# Reshaping a minibinder against a plant PLAT domain

The target is a PLAT domain-containing protein from a flowering plant (Mesangiospermae). Its site is a face of beta strands and adjoining loops, where aromatic side chains lie among acidic and other polar ones. A 93-residue helical minibinder covers it, mainly with helices 3 and 4.

Target sequence: MVFSDEDCVYTMYVRTGSIIKGGTDSIISATLYDTYGYGVEVPDLERWGGLMEPGHNYFERGNLDIFSGRGPCLNAPVCALNLTSDGSGSGHGWYVNYVEVTTTGVHAACSQKKFEIEQWLALDTSPYSLVAFRDYCDYLDVKKSAGSSSM

Starting binder: NELEQLERLLAELEAVRDRGGSPKEILAVLERLRSPEFREVRKAAVERNPNLRQLLFQISMNMTEIRASDSRSAAKRAIAALAEFVKLFRESQ

Predicted complex (target, then binder):
Amino acid sequence: MVFSDEDCVYTMYVRTGSIIKGGTDSIISATLYDTYGYGVEVPDLERWGGLMEPGHNYFERGNLDIFSGRGPCLNAPVCALNLTSDGSGSGHGWYVNYVEVTTTGVHAACSQKKFEIEQWLALDTSPYSLVAFRDYCDYLDVKKSAGSSSM
Amino acid sequence: NELEQLERLLAELEAVRDRGGSPKEILAVLERLRSPEFREVRKAAVERNPNLRQLLFQISMNMTEIRASDSRSAAKRAIAALAEFVKLFRESQ
Repeated sequence: MVFSDEDCVYTMYVRTGSIIKGGTDSIISATLYDTYGYGVEVPDLERWGGLMEPGHNYFERGNLDIFSGRGPCLNAPVCALNLTSDGSGSGHGWYVNYVEVTTTGVHAACSQKKFEIEQWLALDTSPYSLVAFRDYCDYLDVKKSAGSSSM
Repeated sequence: NELEQLERLLAELEAVRDRGGSPKEILAVLERLRSPEFREVRKAAVERNPNLRQLLFQISMNMTEIRASDSRSAAKRAIAALAEFVKLFRESQ
């Protein structure tokens, strides 16, 4: 299907690395993309869908934090991720191991994609970027992921 | 038609930029790319030319940066990426 009005449920598993000072107090956001560049924006993971207990300190060293929320369904499985820190707070640097995304929808097959990150999101540590972008879509032929378009 | 819709969107963005509009004002106009109106145009464009997907990623990533930090440079980059998208879409007609 090229189009759907129904929401999907996106569940994200985010592993903060165990490296010294690898945890962050910054606001973490993500955009999940399909092969057509359509994105589901999650501007504050914790507020959007944090599933840990009340009072939990998200994105601390070694954490596996879980987030789940509703968003518009994509036209194809998630294959790209933009992960962003706003750099706020005194402990802004964040070392992230991976982000794993599970997508479910009514009467739709579940899909899953793991994004290996293994980088700092920090202004003062290499690569000196508050952004990690991973594009696994270019690995697959766009025509195989989409319905046929005669041209 | 789809090209006319894209050209009008780009012109509106350029007008906001040229009158000194804020990055958040530019973001508000860019959000229309996510509307149902543009969803099919974007899908058809990527199916004809998969390289256009990279420009859509660039637009979205800059929109995220505008949202996070009210970045004027991200707003400029988003408009430039849309301009290139429209140019390549026009050339593919």

Every structure and every effect on binding described here is a computational prediction, not a measurement. Each mutant is compared with the template, the best design so far, which is initially the starting binder.

## The Y36 loop and the strand face

Where E47F is made in helix 3, the binder's predicted affinity drops sharply. The glutamate rests against target Y36, whereas the phenylalanine mutant has no reliable bound position. An aromatic ring might seem a natural partner for tyrosine, but this loop may prefer a flexible, polar neighbour.

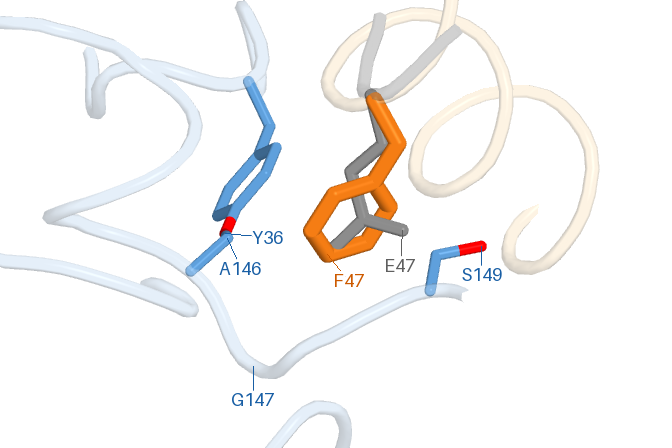
E47F near target Y36, with the old side chain gray, the new one orange and target residues blue. The close-ups each come from a single predicted structure, whose polar contacts are dashed; the text counts only contacts that most of the models share.

The predicted outcome of M61Y, in helix 4, is a large loss of binding. Methionine lies against target N82 and F133, and with tyrosine no convincing complex emerges. A rigid ring probably cannot follow the surface as methionine does.

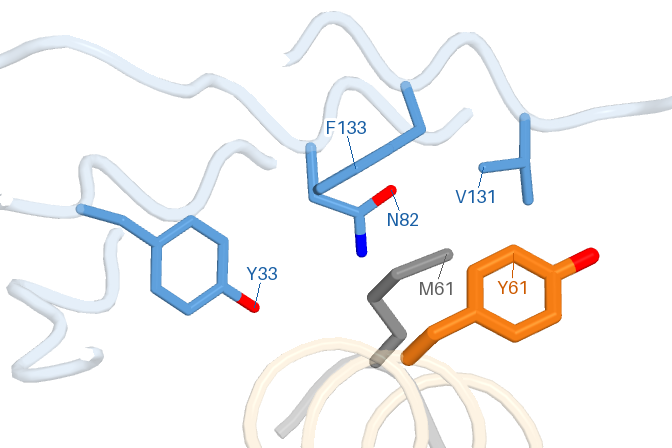
M61Y with target Y33, N82, V131 and F133.

F57Q is expected to leave the binder holding the target far less tightly. From helix 4, F57 covers target Y33, G37, A80 and F133, and the glutamine mutant cannot be placed with confidence. Burying an amide on this largely nonpolar patch would cost hydrogen bonds to water.

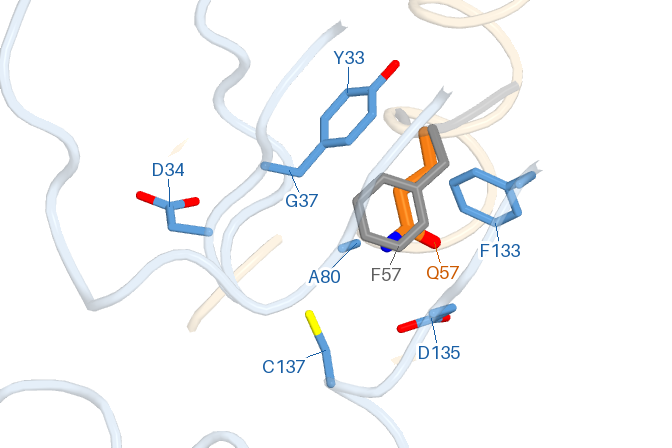
F57Q with target Y33, G37, A80 and F133.

At the same position, F57V does not appreciably alter the computed affinity. Valine keeps target Y33 and F133 but loses G37 and A80. Meanwhile, binder K43 reaches target N75, and binder R53 trades its hydrogen bond to the target's T35 side chain for one to the D34 backbone and a salt bridge with D135. A smaller hydrophobic group seems sufficient, perhaps helped by these adjustments, but the template keeps F57.

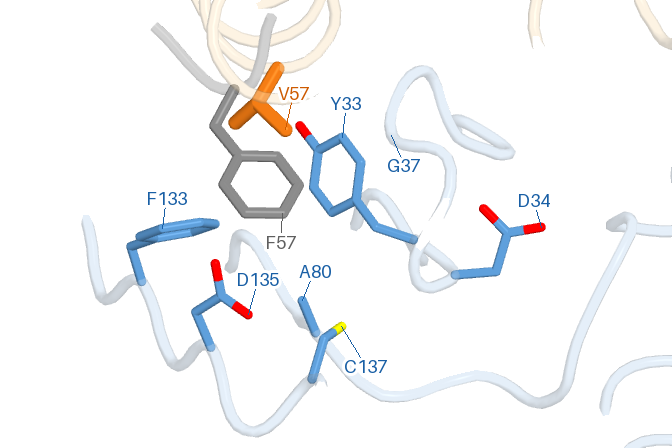
F57V with target Y33, D34, F133 and D135.

The F57H form is predicted to grip the target much less tightly. The phenylalanine's packing around target Y33 and F133 gives way to an uncertain arrangement. Histidine is aromatic but polar, so the comparison with valine suggests that hydrophobicity matters more than a ring.

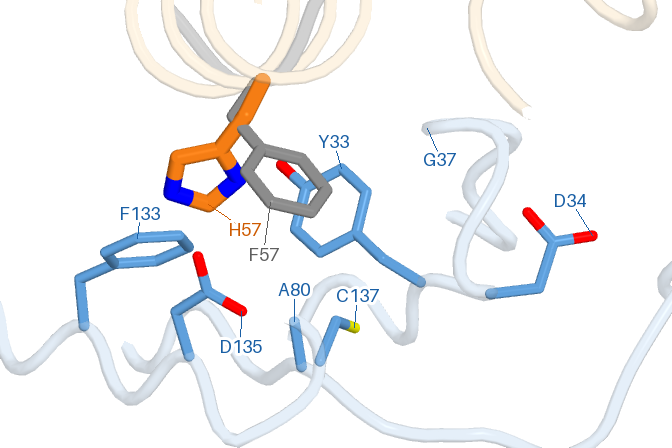
F57H with target Y33, G37, A80 and F133.

Where L56Y is made, also in helix 4, modelled affinity falls steeply. Leucine sits against target G37, and the mutant finds no dependable fit. Glycine lets the helix approach closely, which may leave too little room for tyrosine.

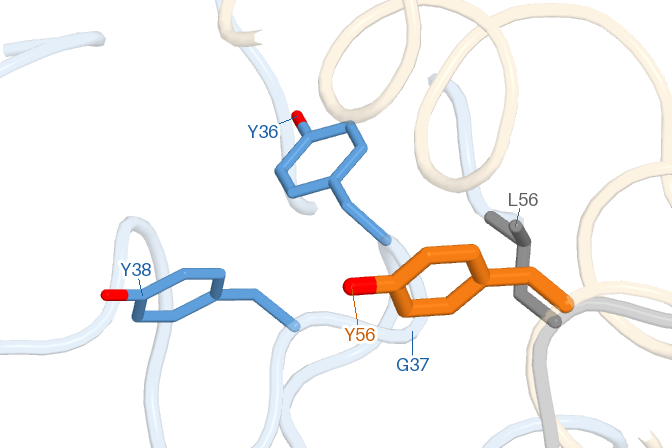
L56Y with target Y36, G37 and Y38.

The computed outcome of F57R is a large loss of binding. Although target D135 is nearby, no credible arrangement replaces the phenylalanine's packing. Like glutamine and histidine, arginine is probably too polar for the patch.

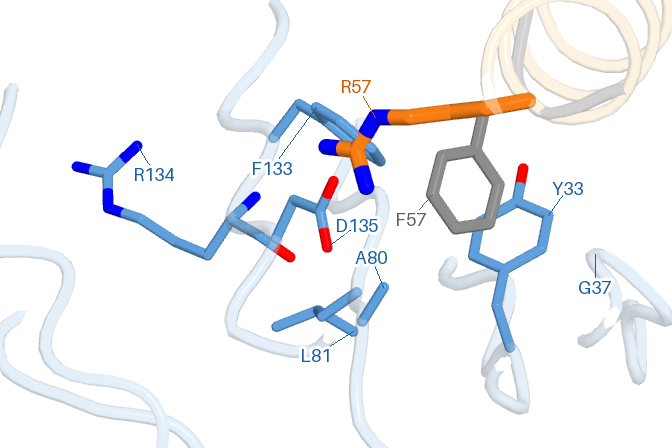
F57R with target Y33, A80, F133 and D135.

## Around the aromatic patch

R53Q, in helix 4, is expected to leave the binder attached far less tightly. Arginine lies along target T35 and hydrogen-bonds to its backbone and side chain, while the mutant has no well-defined placement. The shorter, neutral glutamine may lack the reach for those bonds or the attraction to this acidic region.

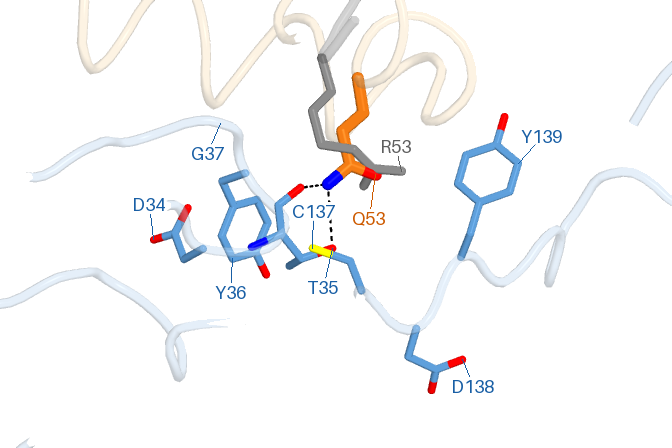
R53Q with target D34, T35 and D138.

Next along the helix, Q54E leaves predicted affinity essentially unaltered. Glutamine's hydrogen bond to target D135 disappears, and glutamate finds no lasting partner. That bond appears dispensable, though the template retains Q54.

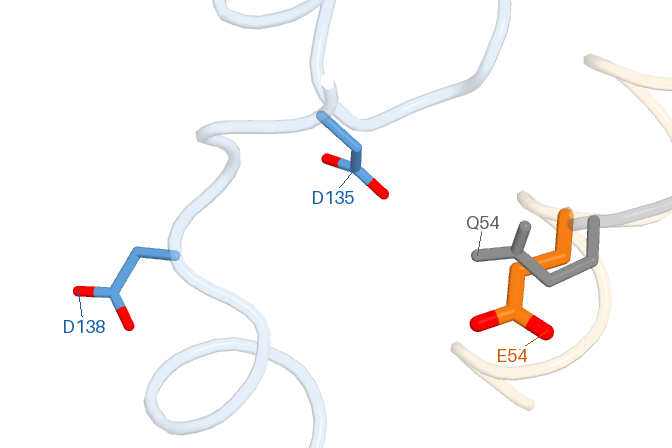
Q54E with target D135 and D138.

The K43R form is modelled to grip the target about as tightly as the template. Either side chain leans from helix 3 onto target Y36, so a long, positively charged residue of either kind seems to serve. K43 stays.

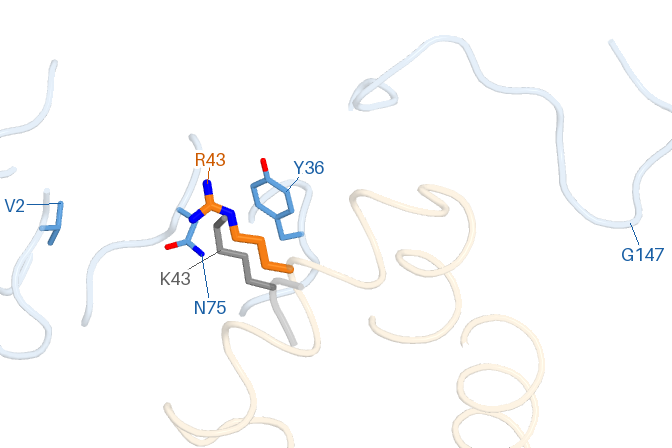
K43R with target Y36 and N75.

Where M61A is made, predicted affinity declines. Alanine gives up target N82 and F133 and only grazes Y33. Binder R53 also loses its bond to the target's T35 backbone, while binder R34 gains contact with target Y38. Taken with M61Y, this suggests a space that alanine underfills and tyrosine overfills.

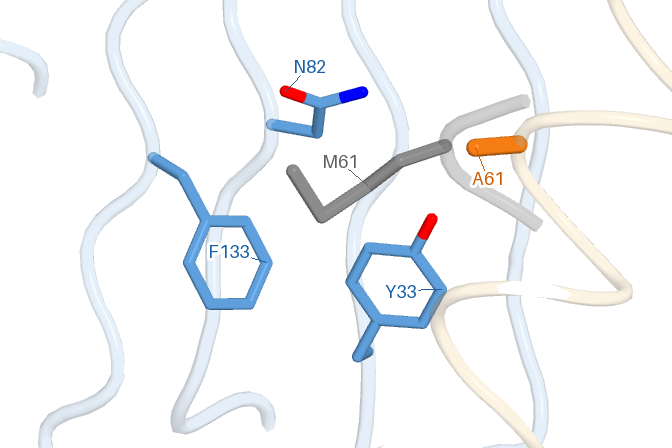
M61A with target Y33, N82 and F133.

The modelled outcome of P50M is a large loss of binding. Proline, at the start of helix 4, touches target V142, and the mutant's position on the target is unresolved. Proline restricts the backbone and often suits a helix's first turn, a role methionine may not fill.

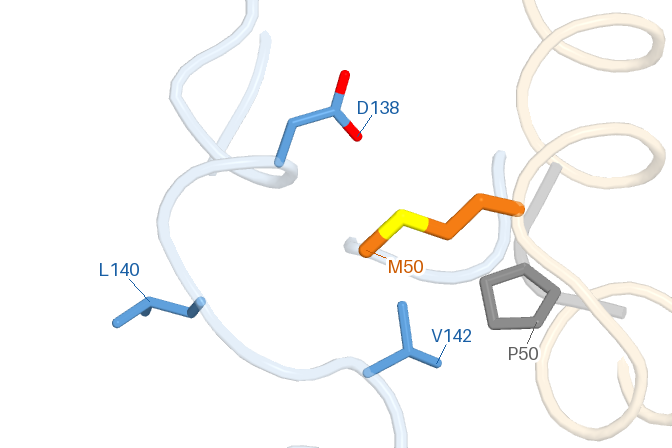
P50M with target D138, L140 and V142.

## Facing the target's Y36–Y38 segment

S60G, in helix 4, is expected to leave the binder holding the target more tightly. Serine touches and hydrogen-bonds to target Y33, whereas glycine only brushes Y36, G37 and Y38. The binder repositions, and its R34 meets target Y38. Removing a side chain may allow a better overall fit, even at the price of a hydrogen bond. This mutant becomes the template.

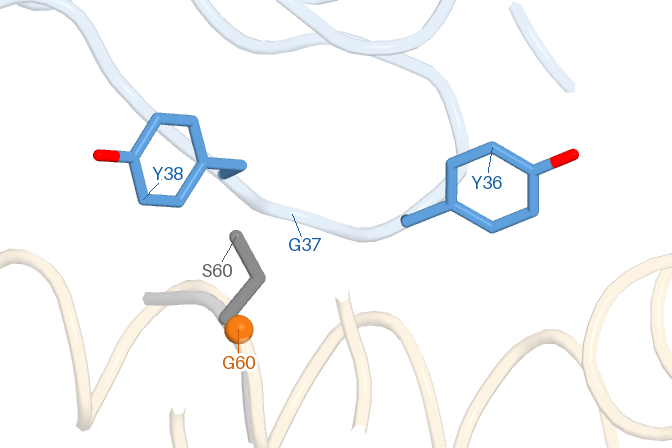
S60G with target Y36, G37 and Y38.

Within this template, V46I in helix 3 decreases predicted affinity. Valine and isoleucine both press against target Y36, so the contacts alone do not explain the loss. Space for the extra carbon may be limited.

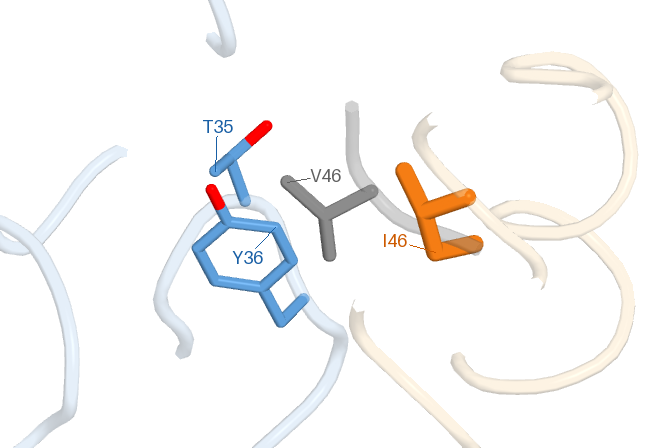
V46I with target T35 and Y36.

The V46L form is predicted to grip the target far less tightly. Leucine still reaches target Y36, but the binder moves on the site. Both larger residues fare worse than valine, suggesting that its compact shape sets a suitable spacing from the loop.

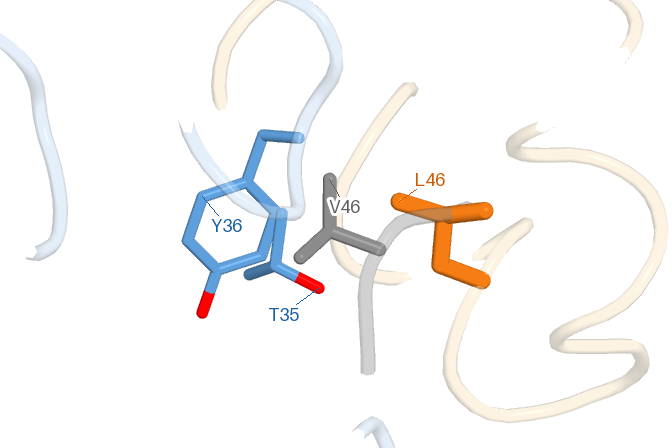
V46L with target T35 and Y36.

Where R42M is made in helix 3, computed affinity climbs substantially. In the template, arginine rests on target Y36; methionine instead lies against Y38 as the binder resettles. Binder R39 gains contact with target Y38 and a hydrogen bond to the C73 backbone. Binder R34 and R53 stop packing against target Y38 and C137, respectively, and binder E31 approaches the like-charged target E41.

A flexible, nonpolar side chain suits a tyrosine ring, and that pairing, with the new R39 contacts, plausibly outweighs the costs. R42M joins S60G in the template.

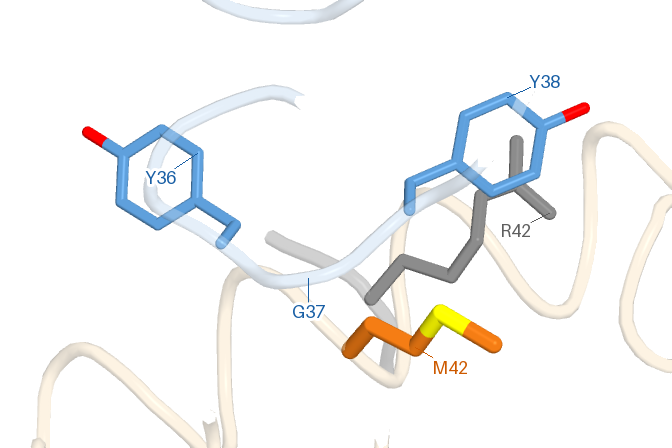
R42M with target Y36, G37 and Y38.

## The flanking loops

The predicted outcome of P50N is a large loss of binding. Proline now rests on target L140, while asparagine only skims D138. As the binder moves, its R53 gains contacts with target D135 and C137, but its R34 exchanges a salt bridge with target E41 and a hydrogen bond to Y38 for simple packing against Y38. With both nonpolar and polar replacements disfavoured, proline's shape is probably what matters.

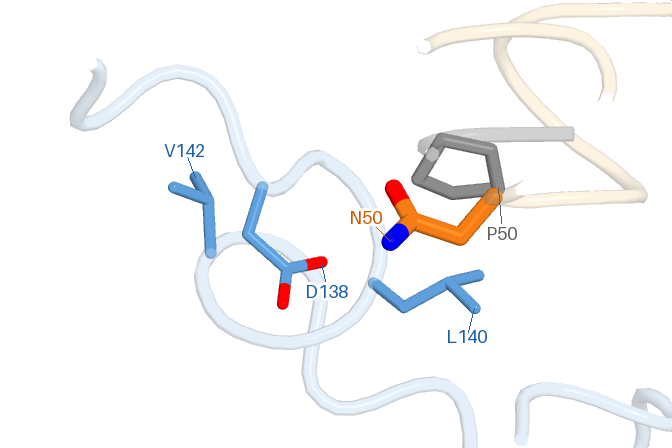
P50N with target D138, L140 and V142.

R39Y, in helix 3, is expected to leave the binder attached much less tightly. Arginine spans target Y38 and N75 and hydrogen-bonds to the C73 backbone, whereas tyrosine turns to Y36. The binder is displaced, and its R34 again loses its polar links to target Y38 and E41. New contacts, including binder P50 with target Y139 and binder R53 with target D135, apparently cannot replace the arginine's anchoring.

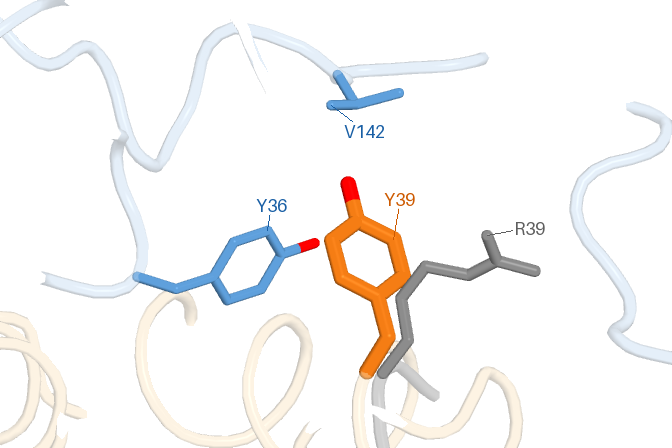
R39Y with target Y36 and V142.

## The whole interface

The best design is S60G+R42M, which has a confidently modelled interface and is predicted to bind far better than the starting binder.

Final binder: NELEQLERLLAELEAVRDRGGSPKEILAVLERLRSPEFREVMKAAVERNPNLRQLLFQIGMNMTEIRASDSRSAAKRAIAALAEFVKLFRESQ

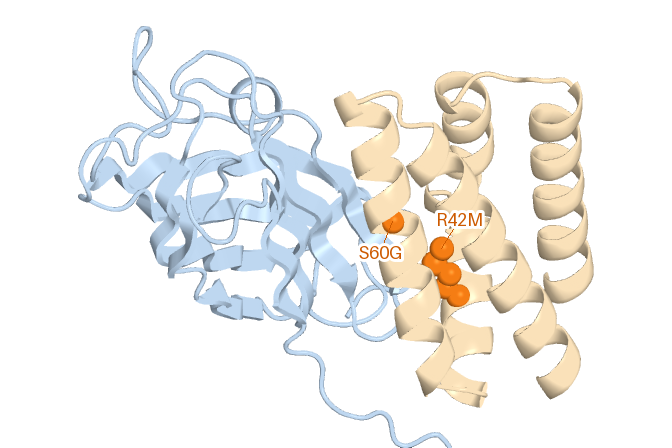
The final complex, with the target pale blue, the binder pale orange and the S60G+R42M substitutions marked by orange spheres.

On the target's strands, the predictions favour a hydrophobic residue at binder position 57, either phenylalanine or valine, against Y33 and F133. Around it on helix 4, they favour methionine at 61, leucine at 56 and glycine at 60. Along the target's Y36–Y38 segment, they prefer a compact valine at binder position 46 and methionine at 42, the latter tested only alongside G60.

They also favour keeping the binder's R39 and R53, which bond to the target's loop backbones, together with P50 and E47. Positions 43 and 54 tolerate the similar-sized replacements tried. The changes they disfavour are polar residues at 57, aromatic rings at 39, 47, 56 or 61, extra bulk at 46, and trimming 61 to alanine.